# Reading a minibinder's interface with UPF0235 protein HA274_00240

The starting design is a 77-residue minibinder that lays two helices against its target, UPF0235 protein HA274_00240 from the TACK group.

Starting design: SNEEEEEYEESMEELANEFAMFIFLAEYVLEYGSESDRRNVIRWIRSLIRRLEANGSPEARIMIRILRRYIRALLNQ

Target, possibly one domain of the full protein: MNLVETKDGTIMEVFVKPNQQQFKVALEGEEIVVFSTEEPAKNKANKEIIKELSRLFKTQVELASGATSREKKLAVKGLNKAETERIIRESGR

Co-folded model of the target and the binder:
């Protein structure tokens, strides 16, 4: 799982699949896959991802890099790698 | 048909913001990071260098030189 601990939390690398029927987070091998219901254009998918992941982690989530890419780095504030990993696994099916 | 299109061109503002973030991250990981953290940050910095090379501006060239120094430091851990 591609996580990097920071002073203020954890950065996670995700791969985004747009235009899905429902929002979810899954672990496919070592890759964190985010299923977005929005189109990839402009900020629609990014806004959904930040909003839904902030709800999932119950903390602030920010886009650290990859605004125009399916490969994104997201900063999860206040959680270490183990806490972040646990929540991702529990949200998977 | 294409469902996702990358933006035609990344702005220097976006590249500079990411550069600043990766410098702070690299410095933290050099002191406190695991081997896994260092590997991930090296991979992420290499990706940023490729995007800066595509930009080609004098500012981008300066950023590339700084980022390469951080890669060397991370590899020497």
């Amino acid at each position: 799982m591609n996580l990097v601990e920071t002073k203020d939390g954890t950065i996670m690398e995700v791969f985004v699949k747009p235009n899905q029927q429902q929002f979810k987070v899954a672990l496919e091998g070592e890759e964190i896959v985010v299923f977005s219901t929005e189109e990839p254009a402009k900020n629609k998918a990014n806004k959904e991802i930040i909003k839904e992941l902030s709800r999932l982690f119950k903390t602030q989530v920010e886009l650290a890099s990859g605004a125009t890419s399916r490969e994104k780095k997201l900063a999860v504030k206040g959680l270490n790698k183990a806490e972040t990993e646990r929540i991702i696994r529990e949200s998977g099916r | 048909s294409n469902e996702e299109e990358e933006e035609y061109e990344e702005s220097m503002e976006e590249l500079a913001n990411e550069f600043a973030m990766f410098i702070f991250l690299a410095e933290y990981v050099l002191e406190y990071g695991s081997e896994s953290d260092r590997r991930n940050v090296i991979r992420w910095i290499r990706s940023l260098i490729r995007r800066l090379e595509a930009n080609g501006s004098p500012e981008a060239r300066i950023m590339i030189r700084i980022l390469r120094r951080y890669i060397r430091a991370l590899l020497n851990q």

On the binder's first helix, E18, M21 and L25 rest against the target's strand residues S65, A64 and I11, respectively, while Y28 lies along the target's loop at T6 and K7. On the second helix, D37, N40, V41 and W44 surround target V4, and W44 also reaches target I11, E13 and K73. Salt bridges join binder D37 to target K81 and binder R43 to target E13.

All structures and effects on binding described here come from computation, with no experiment behind them. Each mutant is built from, and compared with, the working design, meaning the best one so far. Swaps always refer to binder residues.

## Mutant 1

What happens when D37Q puts an amide in place of an acid on the second helix?

Result: Binding is predicted to diminish sharply. D37 touches target V4, hydrogen-bonds to the backbone of target E5 and forms a salt bridge with target K81. The mutant cannot be placed reliably on the target, so its contacts are unknown. Losing the charge that pairs with K81 is a plausible cause.

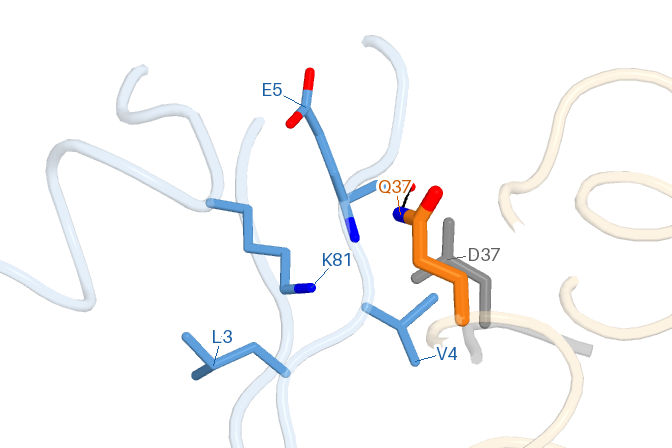
D37Q near target L3, V4, E5 and K81, with the old side chain gray, the new one orange and target residues blue. In every panel, a dashed line is a polar contact in that particular model; the text goes by what most predictions agree on, which may be fewer bonds.

## Mutant 2

How does E3F, near the binder's N-terminus, affect binding?

Result: Predicted binding stays about the same. Neither glutamate nor phenylalanine keeps a steady contact from this loop, so the ring apparently has nothing to grip. The starting design remains the working design.

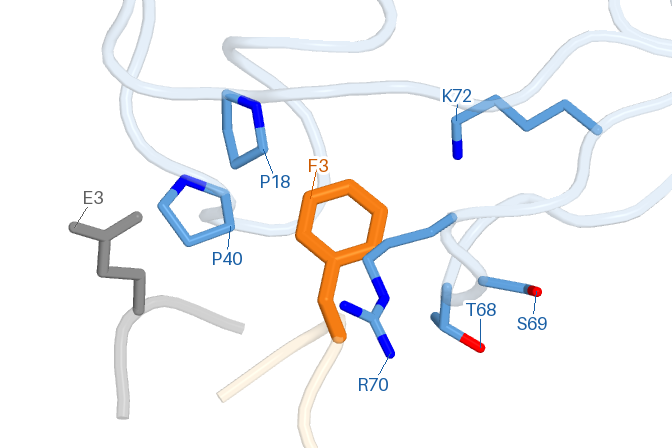
E3F near target P18, P40, T68, S69, R70 and K72, with the old binder overlaid on the new pose.

## Mutant 3

What do D37E and N40I do together on the second helix?

Result: This mutant is predicted to bind better. E37 keeps the aspartate's contacts with target V4, E5 and K81, and now also lies against K81. I40 reaches target N2 as well as V4, which N40 already touched. Binder S34 loses its hydrogen bond to K81.

A longer acid and a greasier neighbor for V4 both make chemical sense, but their contributions cannot be separated. Both swaps enter the working design.

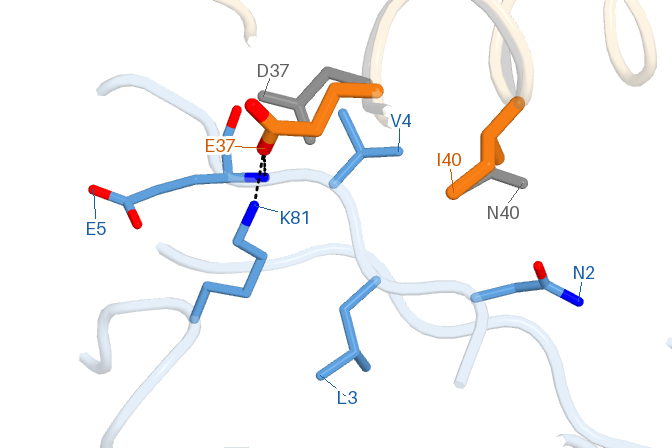
D37E and N40I beside target N2, L3, V4, E5 and K81.

## Mutant 4

What follows from trimming the new isoleucine with I40V?

Result: The swap is predicted to diminish binding. Valine still touches target V4 but no longer reaches N2. Binder E37 also loses its close packing with target K81, and binder R43 its salt bridge with target E13. Isoleucine's extra carbon seems to help seat this helix, and I40 stays.

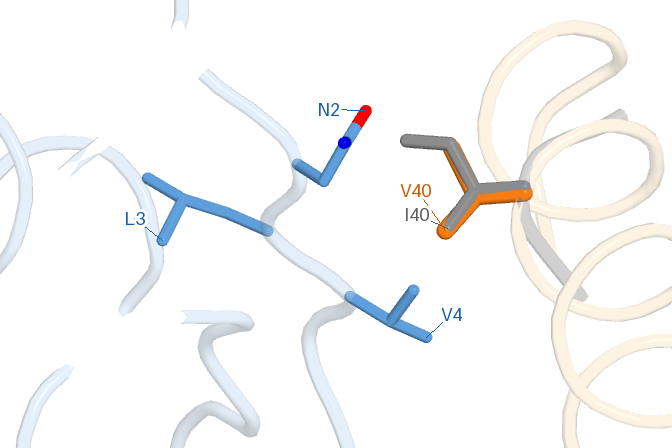
I40V beside target N2, L3 and V4.

## Mutant 5

How does the first helix respond to E18L?

Result: Much worse binding is predicted. In the working design, E18 both touches and hydrogen-bonds to target S65. Leucine keeps the touch but has no polar group for the bond. Binder L25 also comes away from target I11, and E37 fits less closely against target K81. This site probably needs a polar partner.

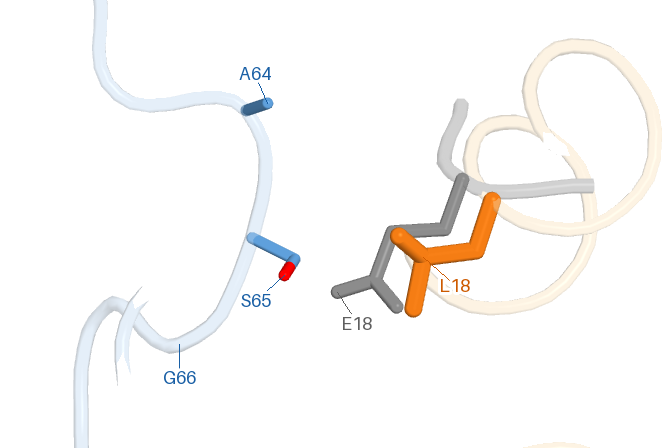
E18L beside target A64, S65 and G66.

## Mutant 6

What is the effect of combining Y28A and V29I on the first helix?

Result: The pair is predicted to diminish binding greatly. Y28 lies along target T6 and K7, whereas alanine makes no lasting contact. I29 meets target V4 more fully than the valine, which only grazed it. Uncovering the target's loop may outweigh that gain, though neither swap is tested alone.

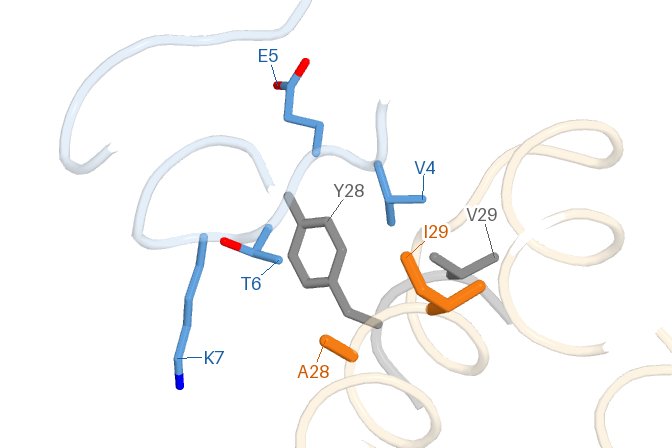
Y28A and V29I beside target V4, E5, T6 and K7.

## Mutant 7

How does the binder fare with E37H and V41T on the second helix?

Result: It is predicted to bind far worse. No trustworthy pose emerges, so only the old contacts offer clues. Histidine removes the acid that pairs with target K81, and threonine puts a hydroxyl where V41 meets nonpolar target V4. Either could be costly, and the first echoes D37Q.

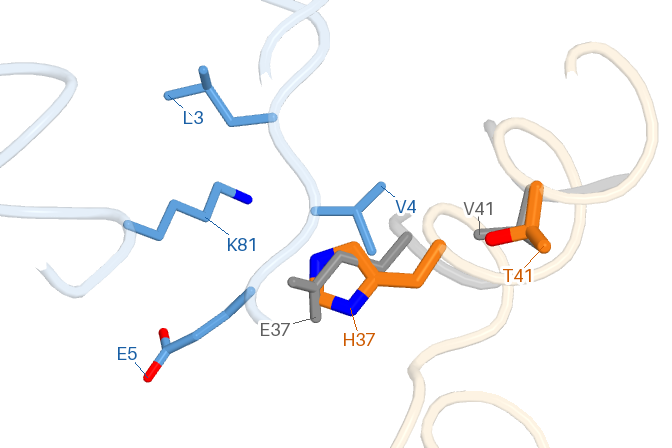
E37H and V41T near target L3, V4, E5 and K81.

## Mutant 8

What comes of pairing E7D, in the N-terminal loop, with E37A?

Result: Predicted binding is worse. Binder position 7 has no steady contact here with either acid. A37 only brushes target V4, giving up the salt bridge to target K81 and the hydrogen bond to the target's E5 backbone. The lost contacts point to E37A, although this pair alone cannot establish that.

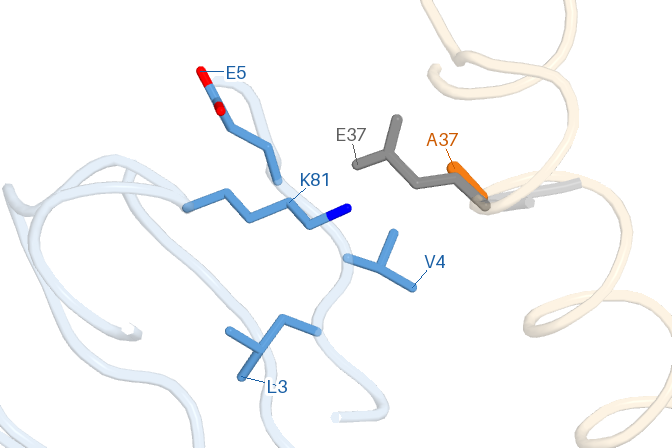
E37A beside target L3, V4, E5 and K81.

## Mutant 9

Does M21L, in the middle of the first helix, change binding?

Result: The swap is predicted to boost binding. Leucine rests on target A64 just as methionine does, and the differences appear elsewhere. Binder E14 gains a hydrogen bond to target T68, while binder N17 and Y28 bond to the backbones of target A64 and K7, respectively. Binder L25 loses contact with target I11.

The branched, less flexible leucine may settle the helix where these bonds can form. M21L joins the working design.

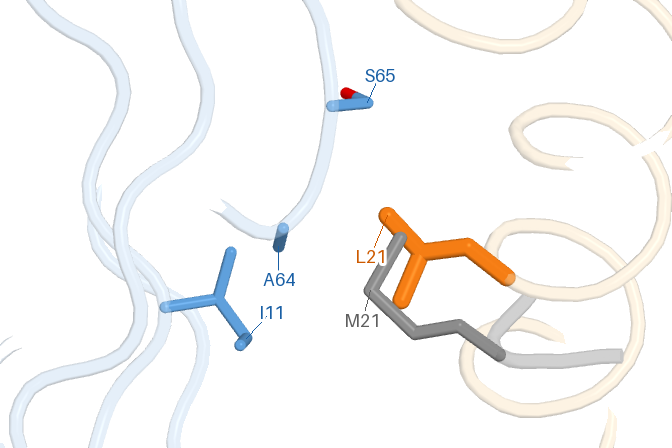
M21L beside target I11, A64 and S65.

## Mutant 10

What does F22L do at the next position along?

Result: Better binding is predicted. F22 presses against target K73, which leucine scarcely reaches. However, binder L21 now meets K73, and binder L25 regains target I11. Removing the bulky ring may let these neighbors sit closer, a reminder that a residue's own contacts are only part of its effect. F22L is carried forward.

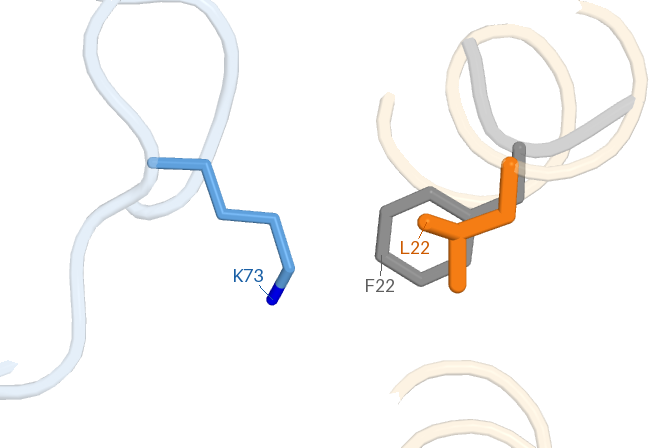
F22L beside target K73.

## Mutant 11

And if L22R puts arginine at that same position?

Result: The mutant is predicted to bind much worse. Where leucine makes only glancing contact, arginine brings a positive charge close to target K73. Binder E18 loses the salt bridge it has with K73 in the working design, though it gains a hydrogen bond to the target's G66 backbone. Binder L25 leaves target I11. Repulsion between like charges is the likely cause.

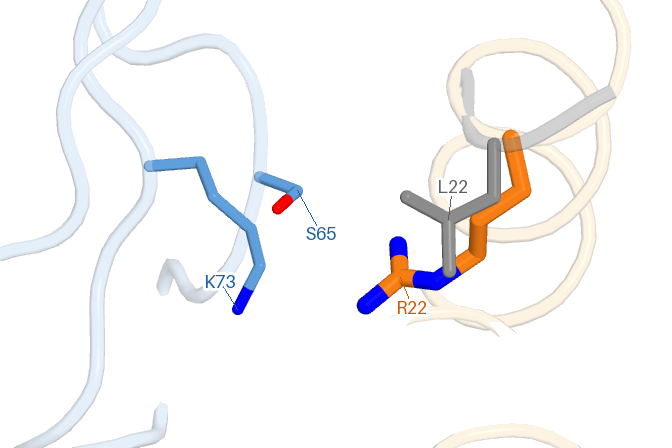
L22R beside target S65 and K73.

## Mutant 12

What happens when W44F changes the aromatic ring on the second helix?

Result: This swap is predicted to diminish binding severely. W44 spans target N2, V4, I11, E13 and K73 and hydrogen-bonds to E13. Phenylalanine retains N2, E13 and K73 but misses the nonpolar V4 and I11, and it has no ring NH to donate. Tryptophan's breadth and its hydrogen bond probably both matter.

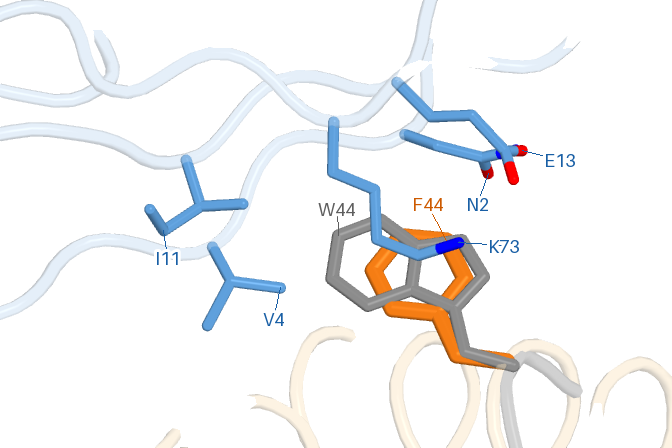
W44F among target N2, V4, I11, E13 and K73.

## Mutant 13

How do E3D in the N-terminal loop and E18G on the first helix act together?

Result: They are predicted to diminish binding. Binder position 3 stays out of steady contact. Glycine loses E18's salt bridge to target K73 and hardly meets target S65, while binder N17 loses its bond to the target's A64 backbone. Glycine also tends to loosen helices, so E18G is the likelier cause, though it is not isolated.

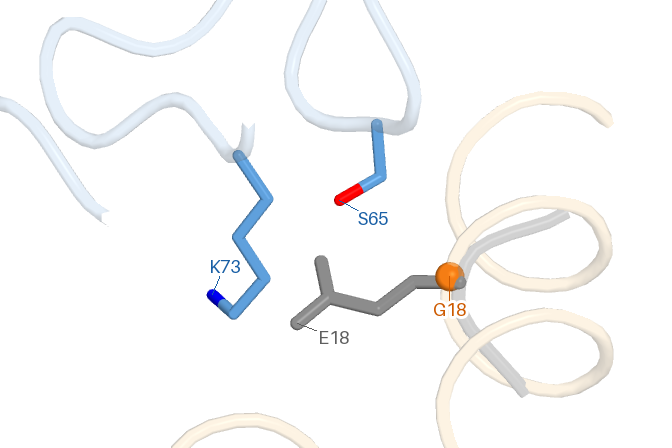
E18G beside target S65 and K73.

## Mutant 14

What does Y28E, an acid in place of an aromatic ring, do to binding?

Result: Little change is predicted. Glutamate gives up the tyrosine's packing against target K7 but keeps the contact with target T6 and the hydrogen bond to K7's backbone. A ring therefore seems optional if the side chain can reach this loop and bond to it. The working design keeps Y28.

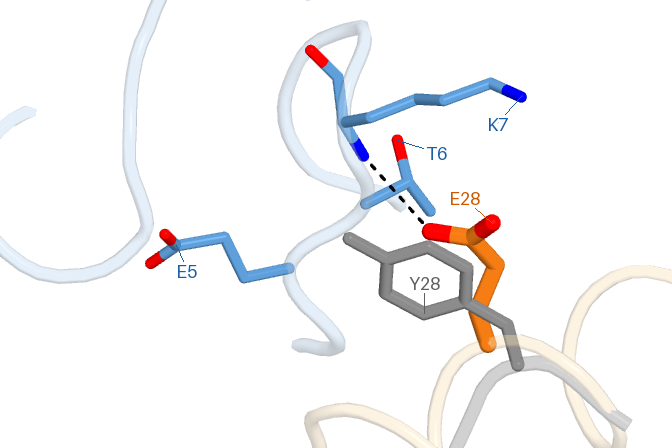
Y28E beside target E5, T6 and K7.

## Mutant 15

What does E7D do on its own?

Result: It is predicted to leave binding essentially unchanged and is not adopted. Binder E7 only skims target T68, S69 and R70, and aspartate skims just T68. Although the working design has changed since mutant 8, this supports E37A as the source of that loss.

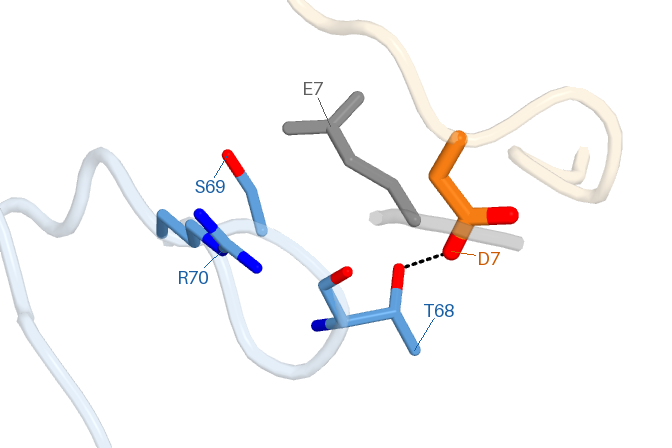
E7D near target T68, S69 and R70.

## Mutant 16

How does S36D, early in the second helix, affect binding?

Result: Predicted binding holds about level. Serine has marginal contact with target K81, and aspartate makes no steady contact at all. An extra acid near a lysine seems to add nothing unless it is placed to pair with it. S36 stays.

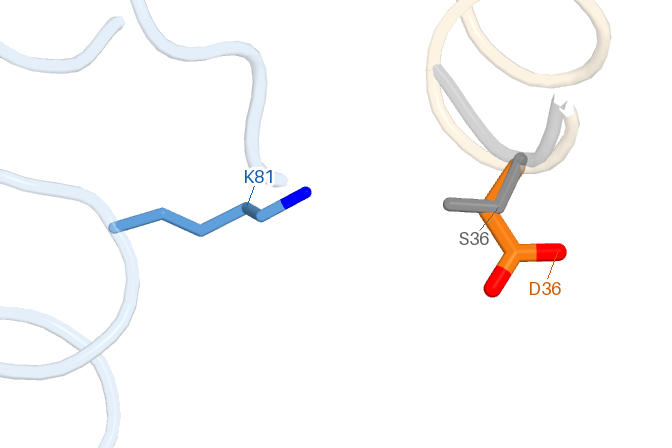
S36D near target K81.

## Mutant 17

What follows when E5R in the N-terminal loop accompanies L21I on the first helix?

Result: The mutant is predicted to bind worse. Binder E5 has no steady contact, while R5 lies against target F15 and E71 and forms salt bridges with target E31 and E71. Meanwhile, I21 loses leucine's contact with target K73 and only brushes target A64. Isoleucine branches closer to the backbone and may fit poorly here, outweighing the new bridges, but the two effects are not separated.

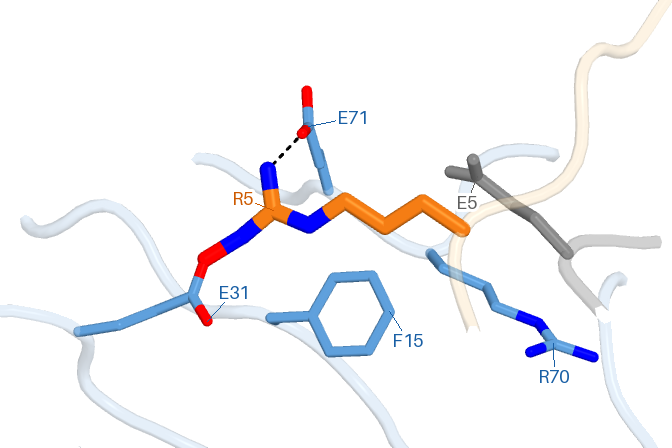
E5R beside target F15, E31, R70 and E71.

## Mutant 18

What is the effect of enlarging the ring at position 28 with Y28W?

Result: The mutant is predicted to bind about as well as the working design. Tryptophan covers target T6 and K7 as tyrosine does, but hydrogen-bonds to the backbone of target E5 instead of K7. One backbone bond seems to substitute for another, and Y28 is retained.

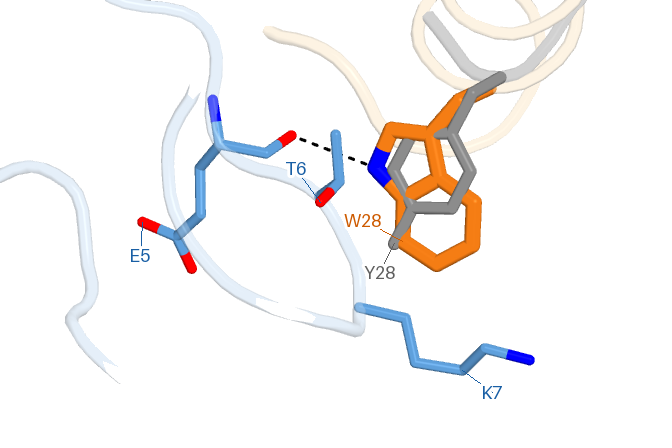
Y28W beside target E5, T6 and K7.

## Mutant 19

How does E5L, in the binder's N-terminal loop, affect binding?

Result: No appreciable change is predicted. Neither glutamate nor leucine holds on to the target from here, which probably explains the indifference. The swap is not kept.

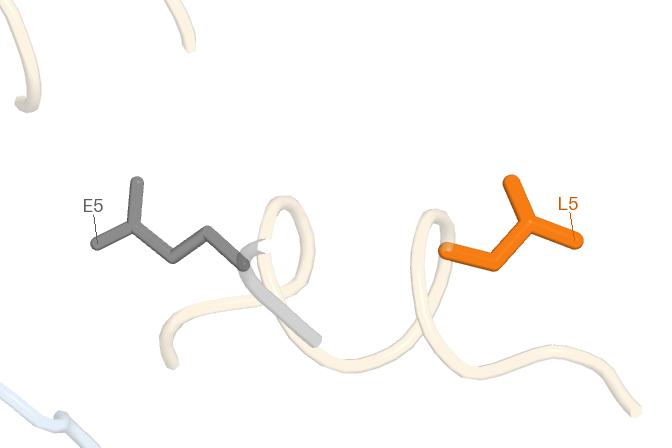
E5L with the old binder overlaid on the new pose and no target residue near enough to draw.

## The final design

The best design overall is mutant 10, which carries M21L, F22L, D37E and N40I. It is predicted to bind far better than the start, and its interface is modelled with confidence.

Final design: SNEEEEEYEESMEELANEFALLIFLAEYVLEYGSESERRIVIRWIRSLIRRLEANGSPEARIMIRILRRYIRALLNQ

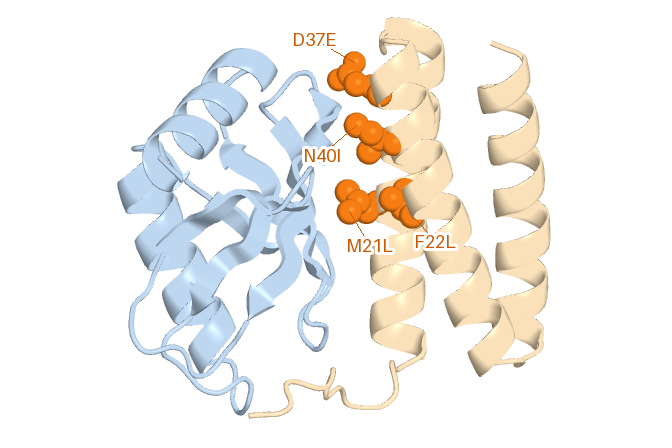
The final complex, with the target pale blue, the binder pale orange and the side chains changed from the start as orange spheres.

## What this target wants from a binder

On the binder's second helix, the predictions favor nonpolar cover for target V4, supplied by I40, V41 and W44. Isoleucine at 40 also reaches target N2, and tryptophan at 44 extends to target I11 while hydrogen-bonding to target E13. Position 37 calls for an acid, glutamate in the best design, to engage target K81 and the E5 backbone.

On the first helix, they favor glutamate at 18 beside target S65 and K73, and leucines at 21 and 22, with L25 resting on target I11. Position 28 accepts tyrosine, tryptophan or glutamate, each able to touch target T6 and bond to nearby backbone. Binder E14 and N17 add hydrogen bonds to target T68 and the A64 backbone.

The predictions argue against removing the acid at binder position 18 or 37, shrinking 40 or 44, or placing a positive charge at 22 next to target K73. Alanine at 28 and isoleucine at 21 are suspect, though each appears only alongside another swap. The single swaps tried at binder positions 3, 5, 7 and 36 make little difference to predicted binding.